A helical minibinder against a cupin domain-containing protein from Enterobacterales

The starting design was a 78-residue minibinder that laid two helices against the target, mostly across its loops.

Target sequence: MRWPQHALVICTAAMLSLLTFSAHAHGDKRSGVETETLLESEHAWDGTQYSAYPQGTPQLSVLKITIPPNSSLAWHQHPIPNAVYVQSGVVTVEKKSNGETRQVTAGQVLPEMVDTAHRGYTGNEGAVLIAFYAGKKGVPLPEPVK

Starting binder sequence: MSPAQRRELRRLRIRLSDLQFNYGMFEFAQKDTQRAVREPGELTPRLRKTLDTSAEELEETGAKIRETKRQIREVLAQ

Predicted starting complex, target first:
């Protein structure tokens, strides 16, 4: 058996095999349910441990938040656990008490702080966020803080 | 328009956009808190503080929006 120069004939077959391998690799990714964990955490991004989900009648909320370029959300806090998916762009979150920051980019999920004043700000690109709140009836989502 | 005027106009428009965005956030906070009060029908001290803070921020931000718009008109009139 000759190697192909072989490489060219079997590299043509190998090139077809590489294409087949690439298609097969894509098919293999799809043959089982493919999951990617974007967030699993008992702690907010600042290391503070979440205490509990609120007791009472549950009320899930999902907000789509569009932040323009060069913009800053005012200082606020949340009384409930929440997670923020960045759909597009870049946002930086700042903890008011110590100035600690976390930059979050498209595709990432931030475990946000509870009862802790913070703000988010953008550079030249802005951001679109999908915020998930594990709340209850009678509890507000944002609380502005002076 | 001079380069200096163009730079000032850009700065003011960025500031206006940021103020209008935060006005919307404070409007949302106010409406959301009003909903939270109505649904259990109880005005707790925490909910009252959030309503008062939202109202203050709306008034202050609204005043800053009006002033920023005035400054933009002034630059455009030069």
């Amino acid at each position: 058996m000759r190697w192909p120069q072989h490489a060219l004939v079997i590299c043509t077959a190998a090139m077809l095999s590489l294409l087949t391998f690439s298609a097969h690799a894509h098919g293999d990714k799809r043959s089982g349910v493919e999951t990617e964990t974007l967030l699993e955490s008992e702690h907010a991004w600042d290391g503070t441990q979440y205490s509990a989900y609120p007791q009472g009648t549950p009320q899930l909320s999902v907000l789509k938040i569009t932040i323009p370029p060069n913009s800053s959300l005012a200082w606020h806090q949340h009384p409930i656990p929440n997670a923020v998916y960045v759909q597009s762009g870049v946002v930086t979150v700042e903890k008011k008490s110590n100035g600690e920051t976390r930059q979050v980019t498209a595709g990432q999920v931030l475990p946000e702080m509870v009862d802790t004043a913070h703000r988010g700000y953008t550079g030249n690109e802005g951001a679109v966020l999908i915020a998930f709140y594990a709340g209850k009836k009678g509890v507000p989502l944002p609380e502005p803080v002076k | 328009m001079s380069p200096a005027q163009r730079r000032e106009l850009r700065r003011l428009r960025i500031r206006l956009s940021d103020l209008q965005f935060n006005y919307g956030m404070f409007e949302f906070a106010q409406k959301d808190t009003q909903r939270a009060v109505r649904e259990p029908g109880e005005l707790t001290p925490r909910l009252r503080k959030t309503l008062d803070t939202s109202a203050e921020e709306l008034e202050e931000t609204g005043a800053k929006i009006r002033e920023t718009k005035r400054q933009i008109r002034e630059v455009l009139a030069q």

The binder's first helix ran along the target loop from Pro68 to Ala74 and continued onto the stretch from Lys137 to Pro144. Its second helix followed the target's C-terminal tail, where a cluster of binder glutamates met Lys146. Every structure and effect described here was computed, and none rests on a binding measurement. Each step altered the best design so far, called the template.

The first step, Phe26Met with Leu47Val, was predicted to reduce affinity sharply. Phe26 had lain against target Ala74 and Pro144, whereas methionine reached only Pro144. The shorter valine lost the hold that Leu47 had on target Pro140. Both edits thinned the nonpolar cover of the target's proline-rich tail, a plausible cause, though their shares could not be separated.

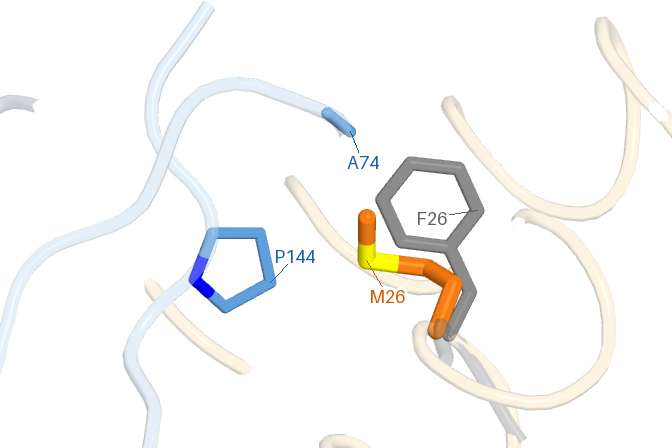
Phe26Met beside target Ala74 and Pro144, with the old side chain in gray, the new one in orange and target residues in blue. Only one of the repeated predictions is pictured each time, with dashes for its possible hydrogen bonds; a bond that most other predictions lack is treated as absent in the text.

With Phe21Met and Met25Thr in place, the binder fell far behind the template in the predictions. Met21 kept the ring's contacts with target Ile67, Pro68 and Leu73 and added Ser71. Thr25, however, only grazed Leu73 and no longer reached target His76, while binder Asn22 lost its hydrogen bond to the target's Ser72 backbone. The contacts cast more suspicion on the short, polar threonine.

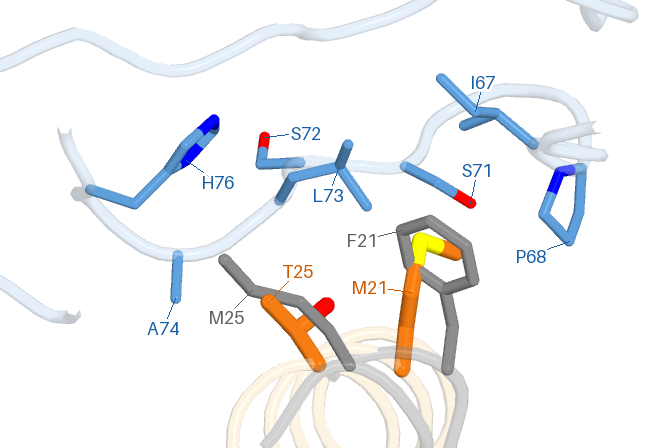
Phe21Met and Met25Thr with the target residues around Pro68, Leu73 and His76.

When Ser17Met was made, predicted recognition of the target continued essentially unaltered. Either side chain merely brushed target Pro68, so the added nonpolar length apparently found nothing to cover. The starting design remained the template.

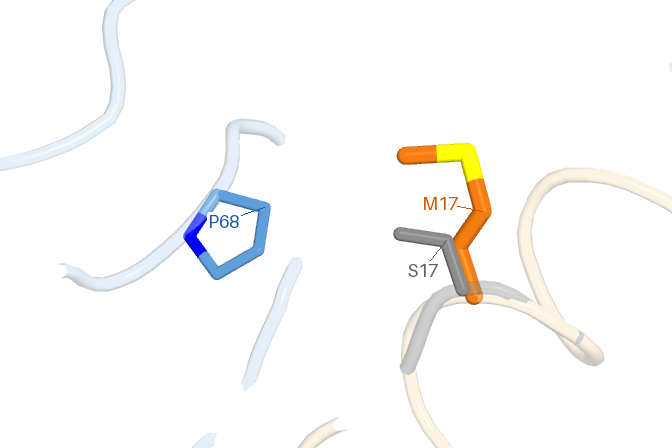
Ser17Met near target Pro68.

Asp18Asn, compared with the template, was predicted to enhance affinity. Asparagine preserved the hydrogen bond to the backbone of target Ser72 and also settled against Ser71. A neutral amide can both donate and accept hydrogen bonds, and costs less to withdraw from water than a carboxylate, which may have suited this uncharged loop. The edit was carried forward.

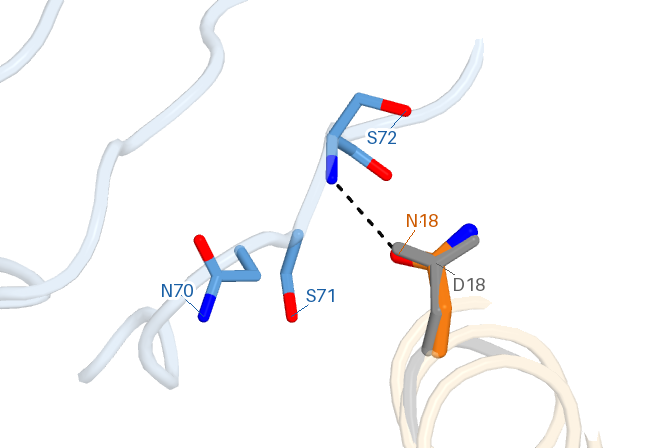
Asp18Asn beside target Asn70, Ser71 and Ser72.

With Met25Ile and Thr53Glu, the modelled binder underperformed the new template by a wide margin. Isoleucine lost the contact that methionine had made with target Leu73. Glutamate gave up threonine's fit against target Pro144 and Lys146 and formed no salt bridge in return. As with Thr25, a shorter, branched residue at position 25 seemed to lack reach, but either edit could have been responsible.

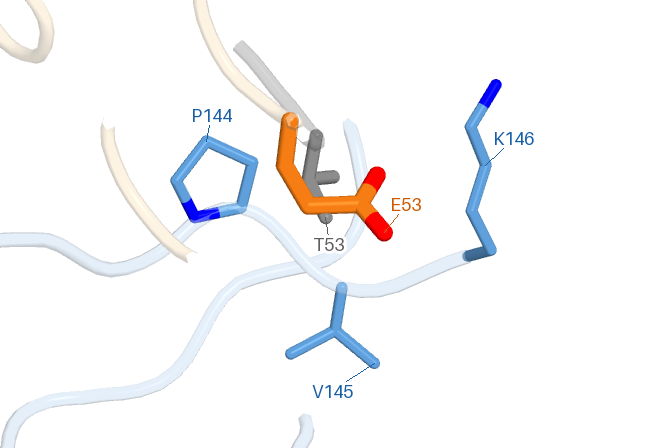
Thr53Glu beside target Pro144, Val145 and Lys146.

Once Pro40Leu and Ser54Ile were made, predicted recognition improved. Serine had only skimmed target Pro144, while isoleucine rested against it, giving the ring a nonpolar partner. Leu40 touched target Gly138 less than proline had. Nearby, binder Glu39 lost its salt bridge to target Lys137, but binder Arg35 gained hydrogen bonds to target Gln59 and the Val139 backbone. Better packing and this rearrangement may both have contributed, and the two edits joined the template.

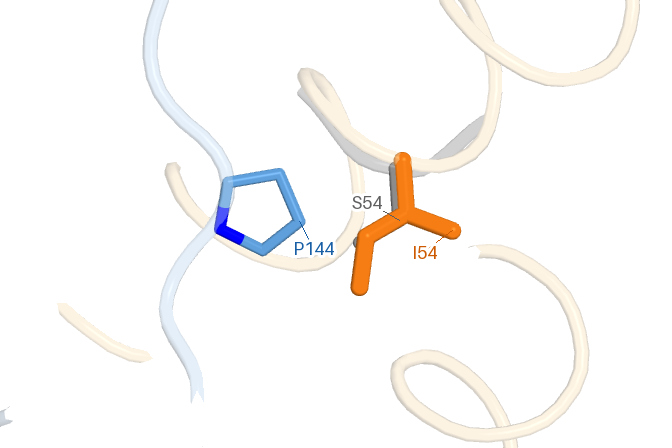
Ser54Ile beside target Pro144.

Asp32Ala was predicted to reduce affinity relative to that template. The aspartate had lain against target Leu141 and hydrogen-bonded to its backbone, which a methyl group cannot do. Binder Arg35 also lost its hydrogen bonds, suggesting that Asp32 helped to organize a polar network that new packing elsewhere could not replace.

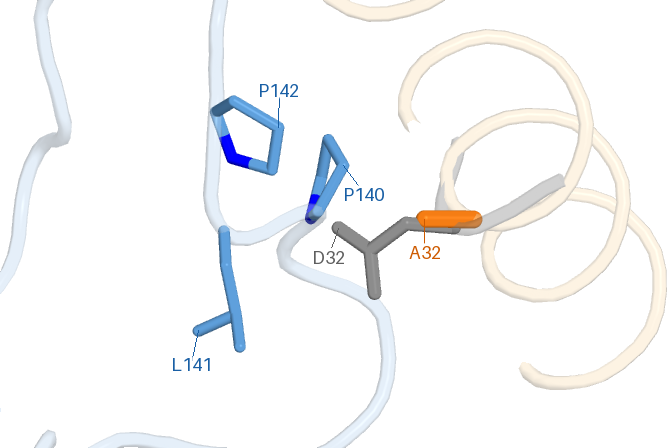
Asp32Ala beside target Pro140, Leu141 and Pro142.

With Glu60Leu in place, the binder roughly matched the template in the predictions. Leucine left target Lys146 altogether, and the salt bridge from binder Glu57 disappeared along with that from Glu60. Exposed ion pairs often contribute little, and binder Glu56 was still there to meet the lysine. The template kept Glu60.

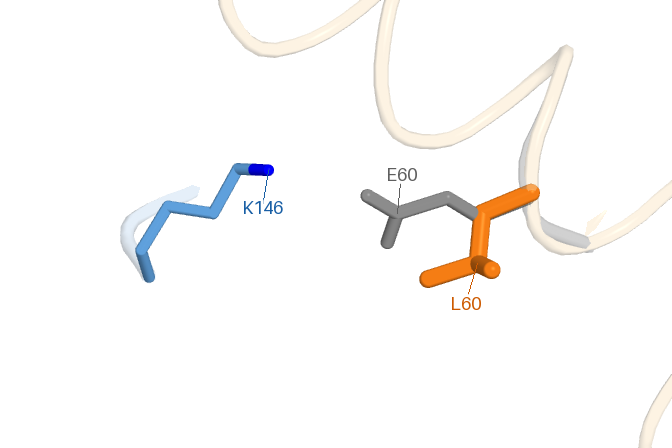
Glu60Leu near target Lys146.

After Ile14Thr, computed recognition was about the same. Both residues made only glancing contact with target Asn70, so the change in polarity probably fell too near the rim to matter. The edit was not retained.

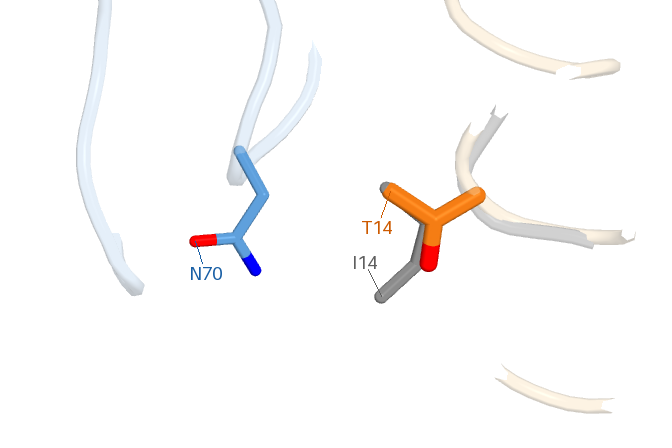
Ile14Thr near target Asn70.

Arg35Gly with Glu57Ile was predicted to reduce affinity greatly. Glycine removed the hydrogen bonds to target Gln59 and Val139, and it also tends to destabilize helices. Ile57 traded the salt bridge to target Lys146 for added contact with Pro144. Since that bridge had already been lost at no evident cost, position 35 was the likelier source of the drop, although it was not changed alone.

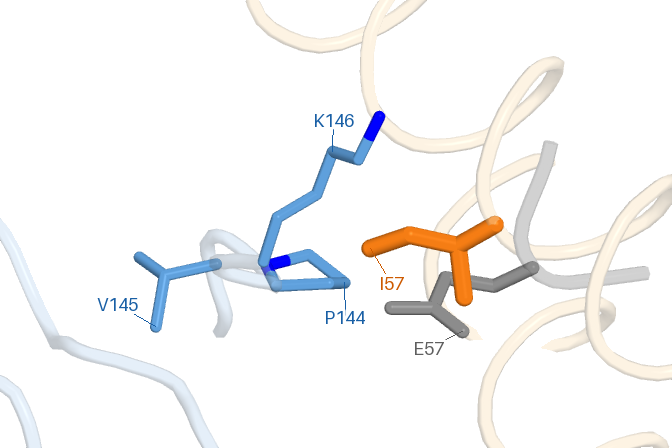
Glu57Ile beside target Pro144, Val145 and Lys146.

With Phe26Ile and Thr53Tyr, the binder was expected to underperform the template. Tyrosine stretched along target Pro144, Val145 and Lys146, hydrogen-bonding to the backbone of the latter two. Yet Ile26 reached neither of the ring's partners, target Ala74 and Pro144, and binder Thr50 and Glu56 lost their holds on the tail. The tyrosine may have displaced useful contacts, or simply failed to make up for the missing phenylalanine.

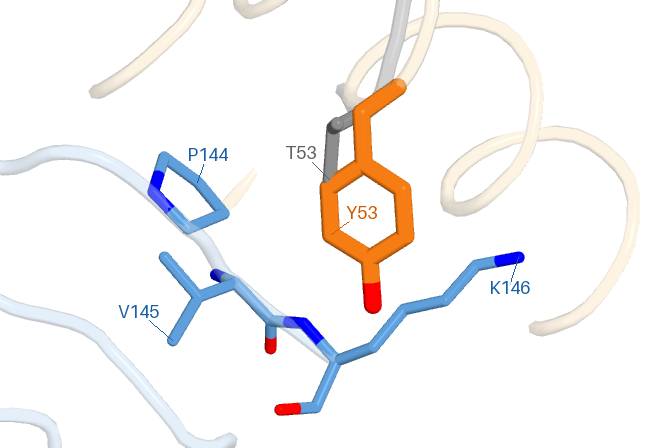
Thr53Tyr beside target Pro144, Val145 and Lys146.

When Arg35Tyr and Arg46His were made, predicted recognition deteriorated. Tyr35 only grazed target Gln59 and lost the arginine's hydrogen bonds. Arg46 had formed salt bridges with target Asp115 and Glu143, whereas the shorter, largely neutral histidine kept just a hydrogen bond to Glu143. Both sites seemed suited to a long, charged hydrogen-bond donor, though the pair could not show which mattered more.

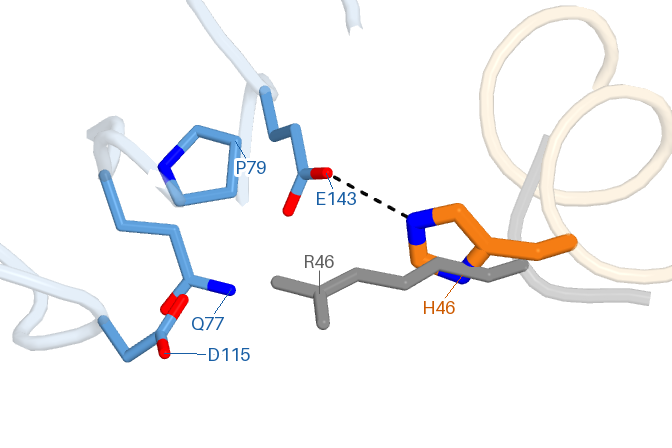
Arg46His with target Gln77, Pro79, Asp115 and Glu143.

Lys31Arg with Leu40Ser was predicted to preserve affinity. Neither basic residue at position 31 engaged the target consistently, and serine skimmed target Gly138 much as leucine had. This suggested that the earlier gain owed more to Ile54, or to the removal of proline, than to leucine itself. Neither edit was kept.

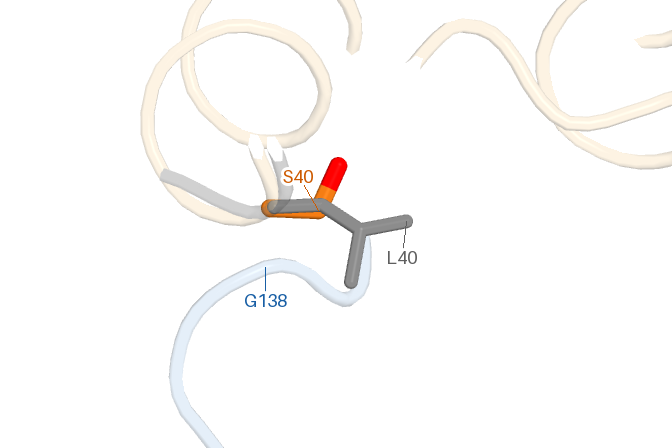
Leu40Ser near target Gly138.

With Phe28Tyr in place, the modelled binder was on a par with the template. The ring still lay against target Leu63 and Pro142, and the added hydroxyl found no target partner. Either aromatic residue apparently served, and phenylalanine stayed.

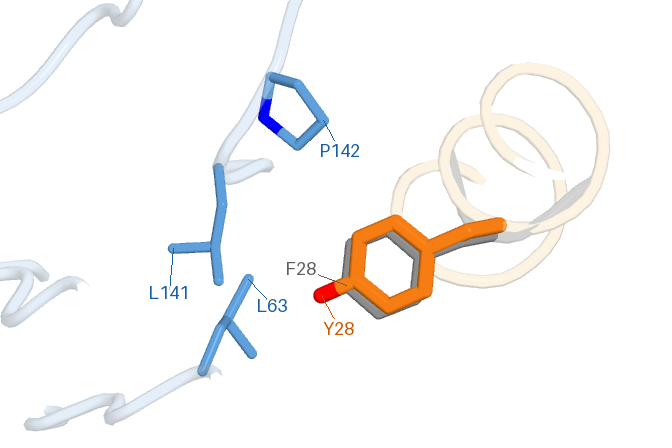
Phe28Tyr with target Leu63, Leu141 and Pro142.

Following Phe21Lys and Ile54Thr, computed recognition deteriorated. Lysine kept contact with target Pro68 and hydrogen-bonded to Ser71 and the Pro69 backbone, but abandoned Ile67 and Leu73, while binder Asn18 slipped off Ser71. Thr54 still met target Pro144, with a smaller and more polar side chain. A charge beside a hydrophobic patch, poorer cover of the proline, or both could explain the decline.

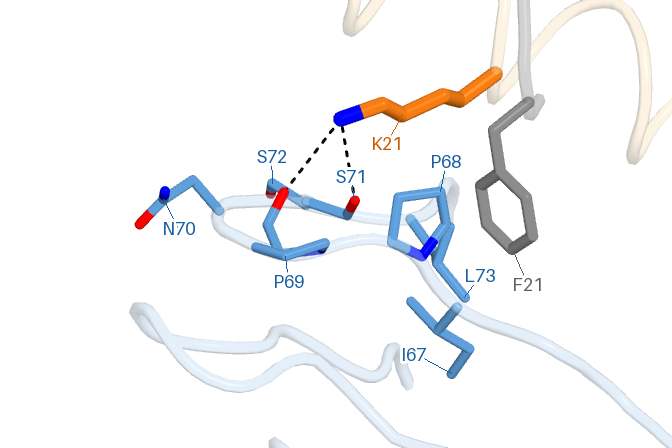
Phe21Lys with the target residues from Ile67 to Leu73.

Ala36Gln, compared with the template, was predicted to reduce affinity. Alanine had nestled against target Gly138, Val139 and Pro140. Glutamine hydrogen-bonded to target Gln59 and the backbone of Gly138 and Val139, but left Pro140, and binder Arg35 lost its own bonds to Gln59 and Val139. The larger residue appeared to compete with its neighbor for the same partners, in a place better suited to a small side chain.

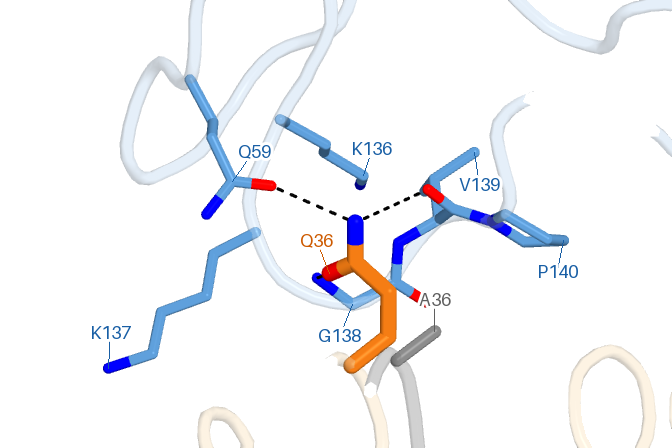
Ala36Gln with target Gln59 and the stretch from Lys136 to Pro140.

With Phe21Ile in place, the binder about equalled the template in the predictions. Isoleucine held target Pro68 but not Ile67 or Leu73, while binder Asn18, Asn22 and Met25 gained contacts with target Asn70, Ala74 and His76, respectively. The ring was therefore dispensable in this setting, perhaps because its neighbors compensated, so its loss alone was unlikely to explain the earlier declines. The template was left unchanged.

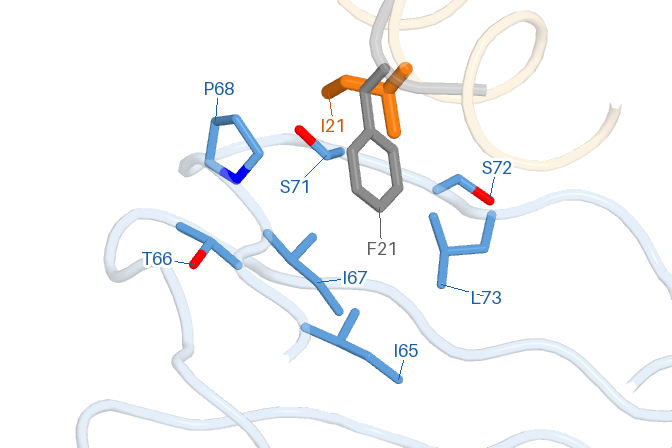
Phe21Ile with target Ile67, Pro68, Leu73 and their neighbors.

The best design overall carried Asp18Asn, Pro40Leu and Ser54Ile. It was predicted to bind far better than the starting design, and its interface was modelled with confidence.

Final binder sequence: MSPAQRRELRRLRIRLSNLQFNYGMFEFAQKDTQRAVRELGELTPRLRKTLDTIAEELEETGAKIRETKRQIREVLAQ

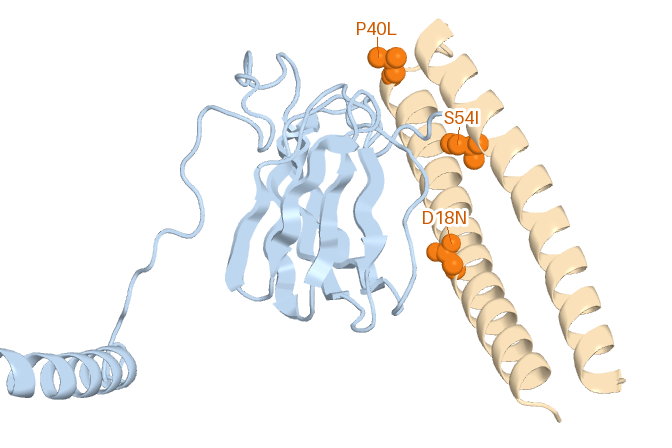
The final complex, with the target in pale blue, the binder in pale orange and the side chains that differ from the start as orange spheres.

The predictions favored a binder that covered the target's nonpolar loop residues and hydrogen-bonded to the exposed backbone beside them. Along target Ser71 to Ala74, that meant a neutral amide at binder position 18, with Asn22 beside it and a long, flexible Met25 reaching Leu73. Binder Phe26 spanned target Ala74 and Pro144, while Leu47 and Ile54 covered target Pro140 and Pro144. The evidence for positions 25, 26, 47 and 54 came only from paired edits. Position 28 accepted either phenylalanine or tyrosine, and position 21 either phenylalanine or isoleucine.

Against target Gly138 to Leu141, the predictions favored Asp32 for its backbone hydrogen bond, a small residue at position 36, and Arg35 reaching target Gln59 and Val139. Every variant that lost those arginine bonds fared worse. Binder Arg46 appeared to suit the target's acidic Asp115 and Glu143, while binder positions 14, 17, 31, 40 and 60 tolerated the changes tried. The changes to avoid, on these predictions, were those that shortened the nonpolar side chains over the target's tail and Leu73 without compensation, or bought new hydrogen bonds by displacing existing ones.